Q: The target is cytochrome c oxidase assembly factor 5 from Galdieria: MGKSCKGLFDELVRCLSNSDCVKNHPDRKTALKDCAKSNGSDVSDYCKGVRDSYYKCRRAAFDMRKRISGVPGY

The starting design is an 80-residue minibinder: GDFDSLSPKQRRAEVREALEEAVRLLKESPALAQLHLYFMVKALGLPFAKAAKKYVNNPSPENKKILIEILENVIKDFQQ

Modelled complex:
Amino acid sequence: MGKSCKGLFDELVRCLSNSDCVKNHPDRKTALKDCAKSNGSDVSDYCKGVRDSYYKCRRAAFDMRKRISGVPGY
Amino acid sequence: GDFDSLSPKQRRAEVREALEEAVRLLKESPALAQLHLYFMVKALGLPFAKAAKKYVNNPSPENKKILIEILENVIKDFQQ
Repeated sequence: MGKSCKGLFDELVRCLSNSDCVKNHPDRKTALKDCAKSNGSDVSDYCKGVRDSYYKCRRAAFDMRKRISGVPGY
Repeated sequence: GDFDSLSPKQRRAEVREALEEAVRLLKESPALAQLHLYFMVKALGLPFAKAAKKYVNNPSPENKKILIEILENVIKDFQQ
């Protein structure tokens, strides 16, 4: 697993796709997004850890939002 | 945190990668695009946050086209 946010995203997709949450999800179009929200046993503890690491990675990068947009509140 | 140690150059590269990946996924995979954009919006709102939320909630061709146009304009700002 790489240190980049993209590497964490790829692992998150892999582990969510193998989860009971996605396998049992009624809507294939939304399954990954919806199951990313799960705190239940239908998503493994490993995958929840990958999710938390991915969120922190994106959060750290986007702390520079003032430099990107130059507009307050974005 | 671990990501507090990223240099400004590394942070810009990560933001650029995230924007470019969003455009790629919007063209290639609606399910992956929704996941990716959900976390981009959740992590923090950017100029495209409203358009991204609209696509995540309703991934229509119209919402995809609008979002791609916005993202491509934002990416140009990062390539300067």

What does the site look like?

A: It is mostly helical. The binder's second helix lies across target F9, L12, V13, L16, Y54, Y55 and F62, bordered by positively charged K33, K37, R58 and R59. All structures and binding effects here are computed, not measured.

Q: The first trial is G1N/A43I. Binder G1 has no stable contact, while A43 meets target Y55, R58 and R59. What is your best estimate of the effect on binding?

A: It strengthens, by this estimate. N1 stays free, and I43 touches target R58, R59 and F62. A larger hydrophobic side chain may fill that patch better, though neither substitution is tested alone. Both enter the reference, the best design so far, on which each trial builds and against which it is judged.

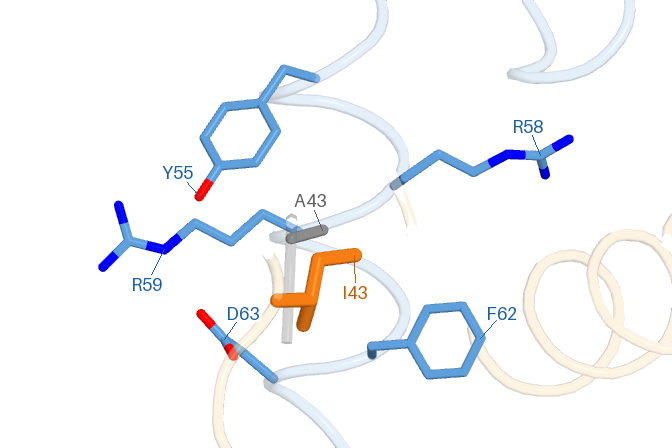
A43I beside target Y55, R58, R59 and F62, with the old side chain gray, the new one orange and target residues blue. Only one of the repeated predictions is pictured each time, with dashes for its possible hydrogen bonds; the text goes by what most predictions agree on, which may be fewer bonds.

Q: Binder D2 grazes target K3, and loop residue P59 has no steady partner. Would D2S/P59Y make binding worse or better?

A: Far worse, in the prediction. Y59 reaches target K29, but S2 is unengaged, and binder F3, E14 and V15 lose contacts, which may outweigh the addition.

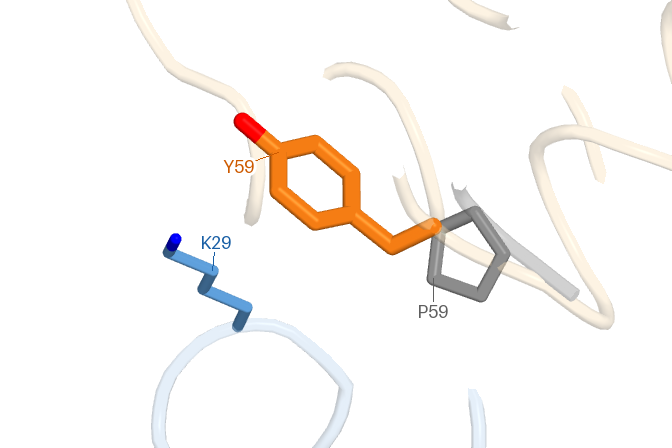
P59Y beside target K29.

Q: In helix 2, binder P30 brushes target K29 and L32 rests on V13. Is P30V/L32I a gain, loss or wash?

A: A large predicted loss. V30 still only brushes K29, while I32 touches target F9 and V13. Isoleucine branches near the backbone and may fit this helical position poorly.

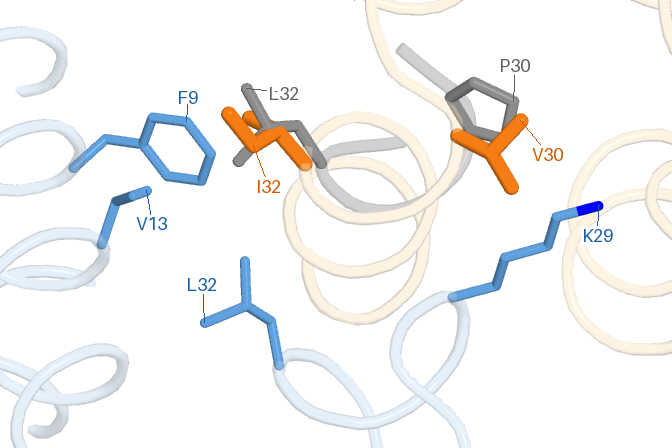
P30V/L32I with target F9, V13, K29 and L32.

Q: Binder R11, in helix 1, sits near the similarly charged target R67, and loop residue S29 is free. What happens to affinity with R11K/S29D?

A: Predicted affinity falls. K11 meets target A61 and D29 stays free. Binder H36 loses its hydrogen bond to target Y54, which may contribute.

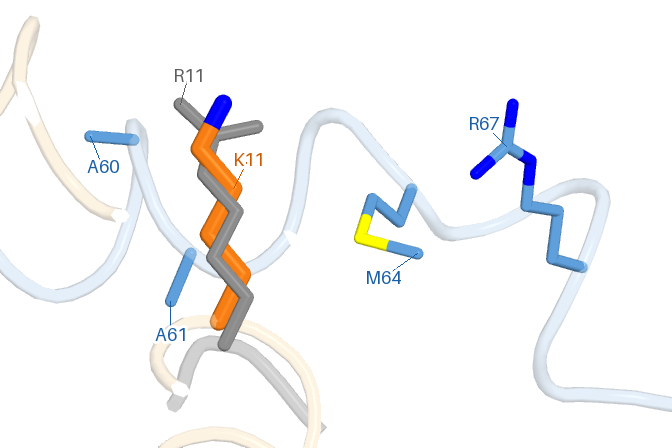
R11K near target A61, M64 and R67.

Q: D2S/R24E alters the binder's light touch on target K3 and a helix 1 position without a partner. Does it strengthen, weaken or preserve binding?

A: It weakens it greatly, by this estimate. Neither new residue engages the target, and binder F3, E14 and E17 lose contacts. The cause is unclear.

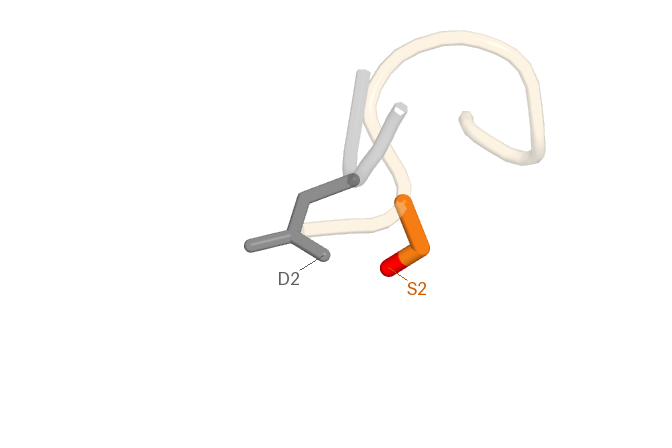
D2S, with the old binder laid onto the new pose and no target residue close enough to draw.

Q: Binder E17 touches target K6 and forms a salt bridge with R58, while binder L32 meets V13. Would E17K/L32M bind better or worse?

A: Much worse, as modelled. M32 touches target F9 and V13, but K17 has no partner. Reversing the charge probably costs a useful attraction to R58.

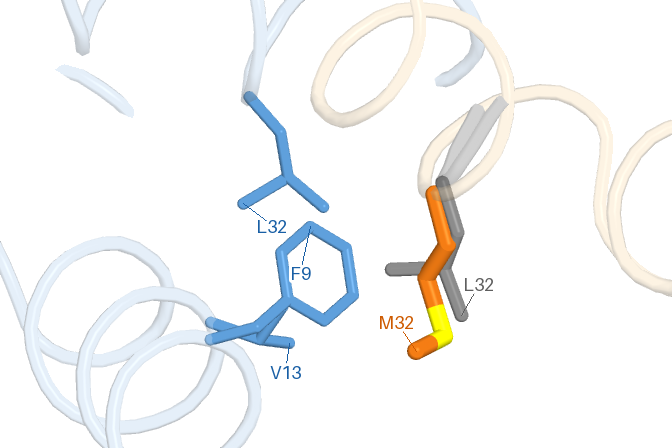
L32M with target F9, V13 and L32.

Q: Binder E14, in helix 1, hydrogen-bonds to the backbone of target C5, and L46, in helix 3, leans on F62. Quick check on E14N/L46F: gain, loss or wash?

A: A computed loss. N14 hydrogen-bonds to target R58 and touches A61, while F46 only skims G73 and Y74. Giving up leucine's fit against F62 may matter.

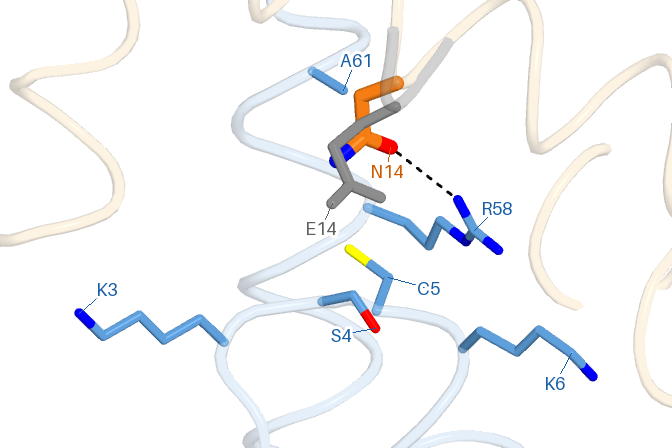
E14N near target C5, R58 and A61.

Q: How does affinity respond to E14P/F78I, replacing that same partner of target C5 and an unengaged helix 4 residue?

A: It is predicted to fall sharply. The binder shifts, with P14 against target A61 and I78 grazing R65. Proline lacks a backbone amide hydrogen and may disrupt helix 1.

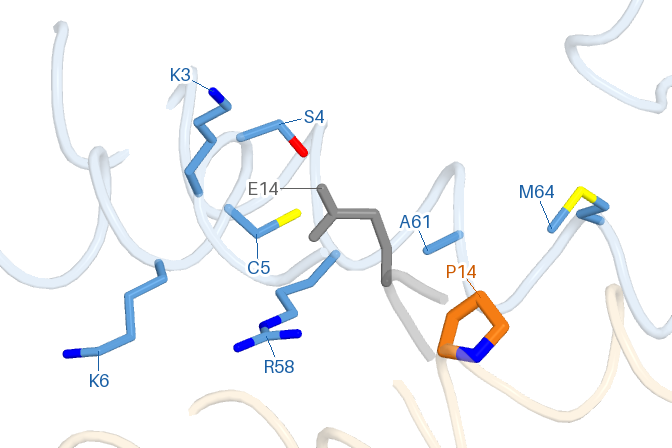
E14P near target C5, R58 and A61.

Q: Binder F39 nestles among target L12, A36, R51, Y54 and Y55, and D77 skims Y74. What is your estimate for F39W/D77E?

A: Much weaker predicted binding. W39 retains R51, Y54 and Y55 but loses L12 and A36, and E77 is free. Tryptophan may be too bulky to sit as deeply.

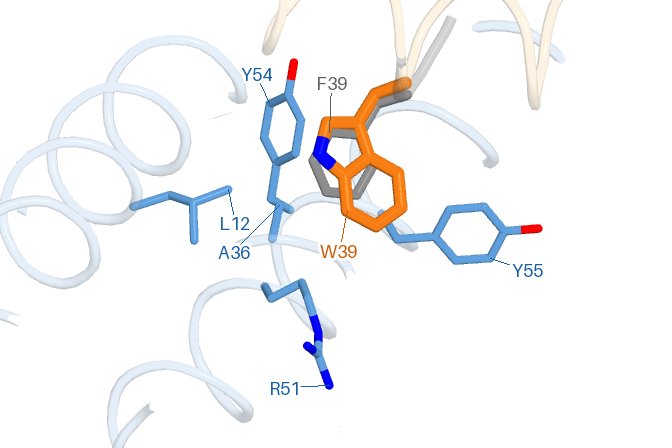
F39W among target L12, A36, R51, Y54 and Y55.

Q: Binder R11 lies near target R67, and L25 rests on F9. Would R11K/L25M help or hurt binding?

A: It is expected to hurt. K11 meets target A61 and M25 keeps F9, but the pose moves. Binder L19 and L46 leave target F62, a plausible cost.

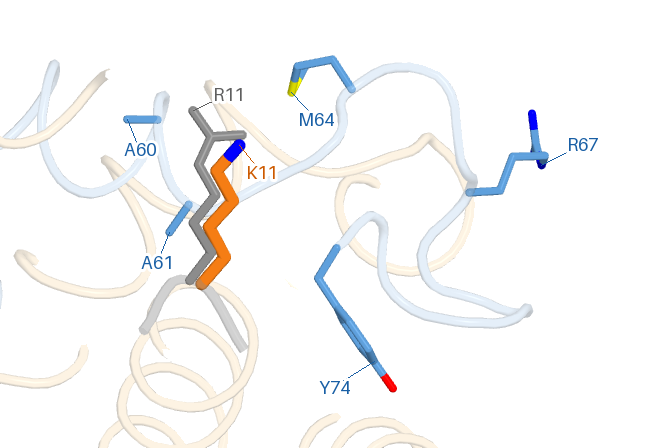
R11K near target A61, R67 and Y74.

Q: R11K/V56A pairs that substitution near target R67 with shortening a loop residue that touches target K33. Gain, loss or wash?

A: A modelled loss. The binder shifts, K11 meets A61, and A56 hardly reaches K33. Every pairing with R11K fares worse, which suggests it contributes, though it is never isolated.

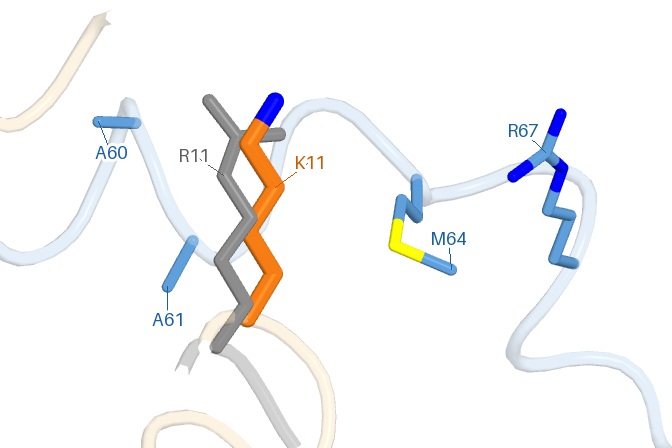
R11K near target A60, A61, M64 and R67.

Q: What happens to affinity with D2S/L32A, which trims the binder residues at target K3 and V13?

A: Computed affinity drops. S2 is free, and A32 touches target F9 instead of V13. Alanine is probably too short to cover leucine's patch.

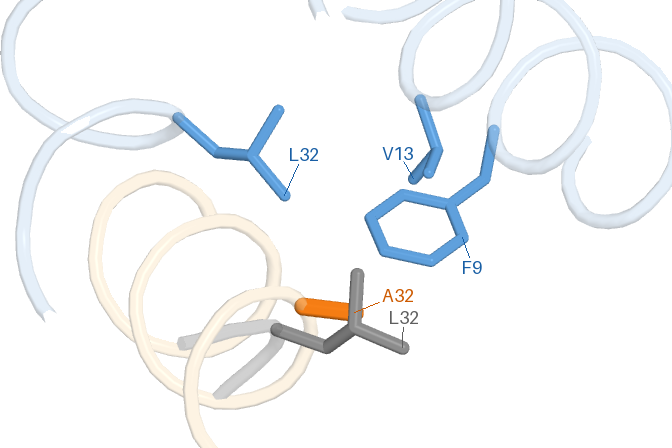
L32A with target F9, V13 and L32.

Q: Binder R12, in helix 1, has no lasting contact, and Q34 lies against target K33. Does R12F/Q34E strengthen, weaken or preserve binding?

A: It weakens it greatly, by this estimate. F12 is unengaged, and E34 gains a salt bridge to K33. Binder L19 and L35 lose hydrophobic contacts, but the contacts do not clearly explain so large a drop.

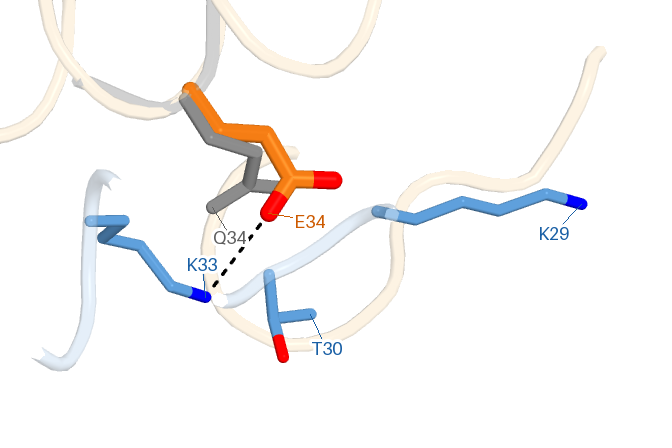
Q34E beside target K29, T30 and K33.

Q: Binder P30 just reaches target K29, and I75, in helix 4, has no steady partner. Would P30V/I75E bind worse or better?

A: Better, by prediction, and both substitutions join the reference. V30 settles against K29, while E75 stays free. The pose changes, so binder D2 touches target F62 and forms salt bridges with R59 and K66, while binder F3 loses contacts. The new charge pairs may explain the gain. P30V fares badly alongside L32I, so it cannot simply take the credit.

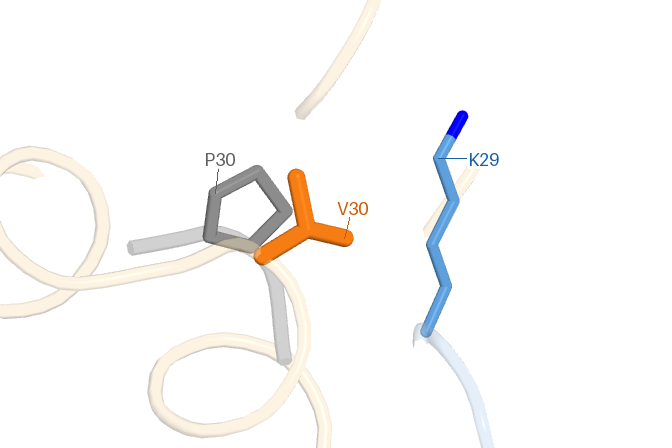
P30V beside target K29.

Q: Binder V30 now touches target K29, and I43 meets Y55, R58 and F62. Is reverting both, V30P/I43A, a gain, loss or wash?

A: A large computed loss. P30 leaves K29, and A43 trades F62 for R59. The binder moves and its D2 salt bridges vanish, suggesting that V30, I43 or both support the reference pose.

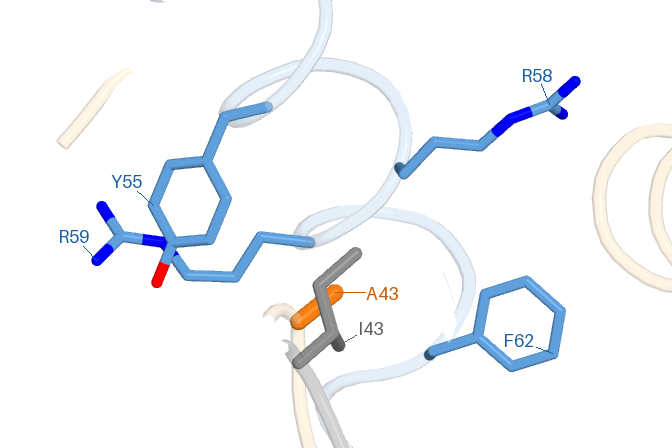
I43A beside target Y55, R58, R59 and F62.

Q: Binder Q34 contacts target T30 and K33, and H36 contacts F9. What does Q34N/H36F do to affinity?

A: Predicted affinity falls steeply. N34 keeps K33 and hydrogen-bonds to the backbone of target K29, and F36 stays on F9. However, the pose shifts and binder D2 loses its salt bridges, a likely cost.

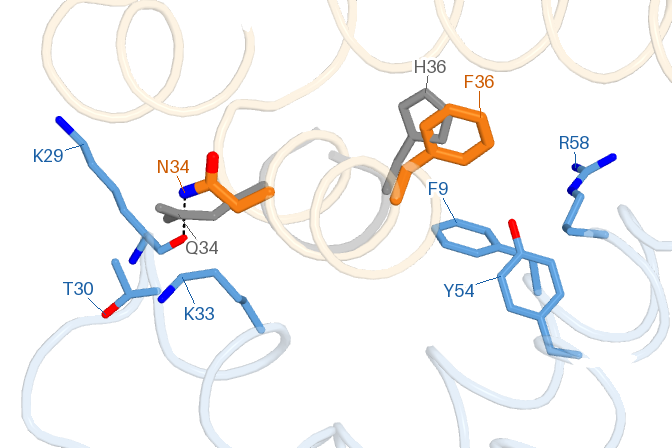
Q34N/H36F with target F9, K29, T30 and K33.

Q: Which design is best overall?

A: The one carrying G1N/P30V/A43I/I75E, predicted to bind far better than the start, with a confidently modelled interface: NDFDSLSPKQRRAEVREALEEAVRLLKESVALAQLHLYFMVKILGLPFAKAAKKYVNNPSPENKKILIEILENVEKDFQQ

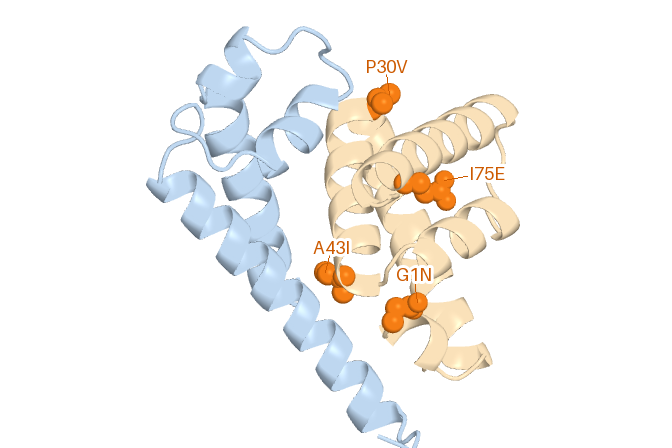
The final complex, with the target pale blue, the binder pale orange and side chains that differ from the start as orange spheres.

Q: What does this target want from a binder?

A: The predictions favor a hydrophobic face on helix 2. Binder L32 and L35 cover the patch around target F9, V13 and L16, binder F39 fits among L12, Y54 and Y55, and binder I43 and L44 meet F62. Alongside, binder V30, Q34 and Y38 lie against target K29, K33 and K37.

Around that core, they favor acidic residues facing the target's positive charges: binder D2 with R59 and K66, E14 with R65, and D77 with K33 and K37.

They disfavor designs that enlarge binder F39, replace L32, reverse the charge of E17, put proline at position 14 or carry R11K, although each warning rests on paired substitutions. An added salt bridge or hydrogen bond, as at binder position 34, is no assurance of better predicted binding when contacts elsewhere give way.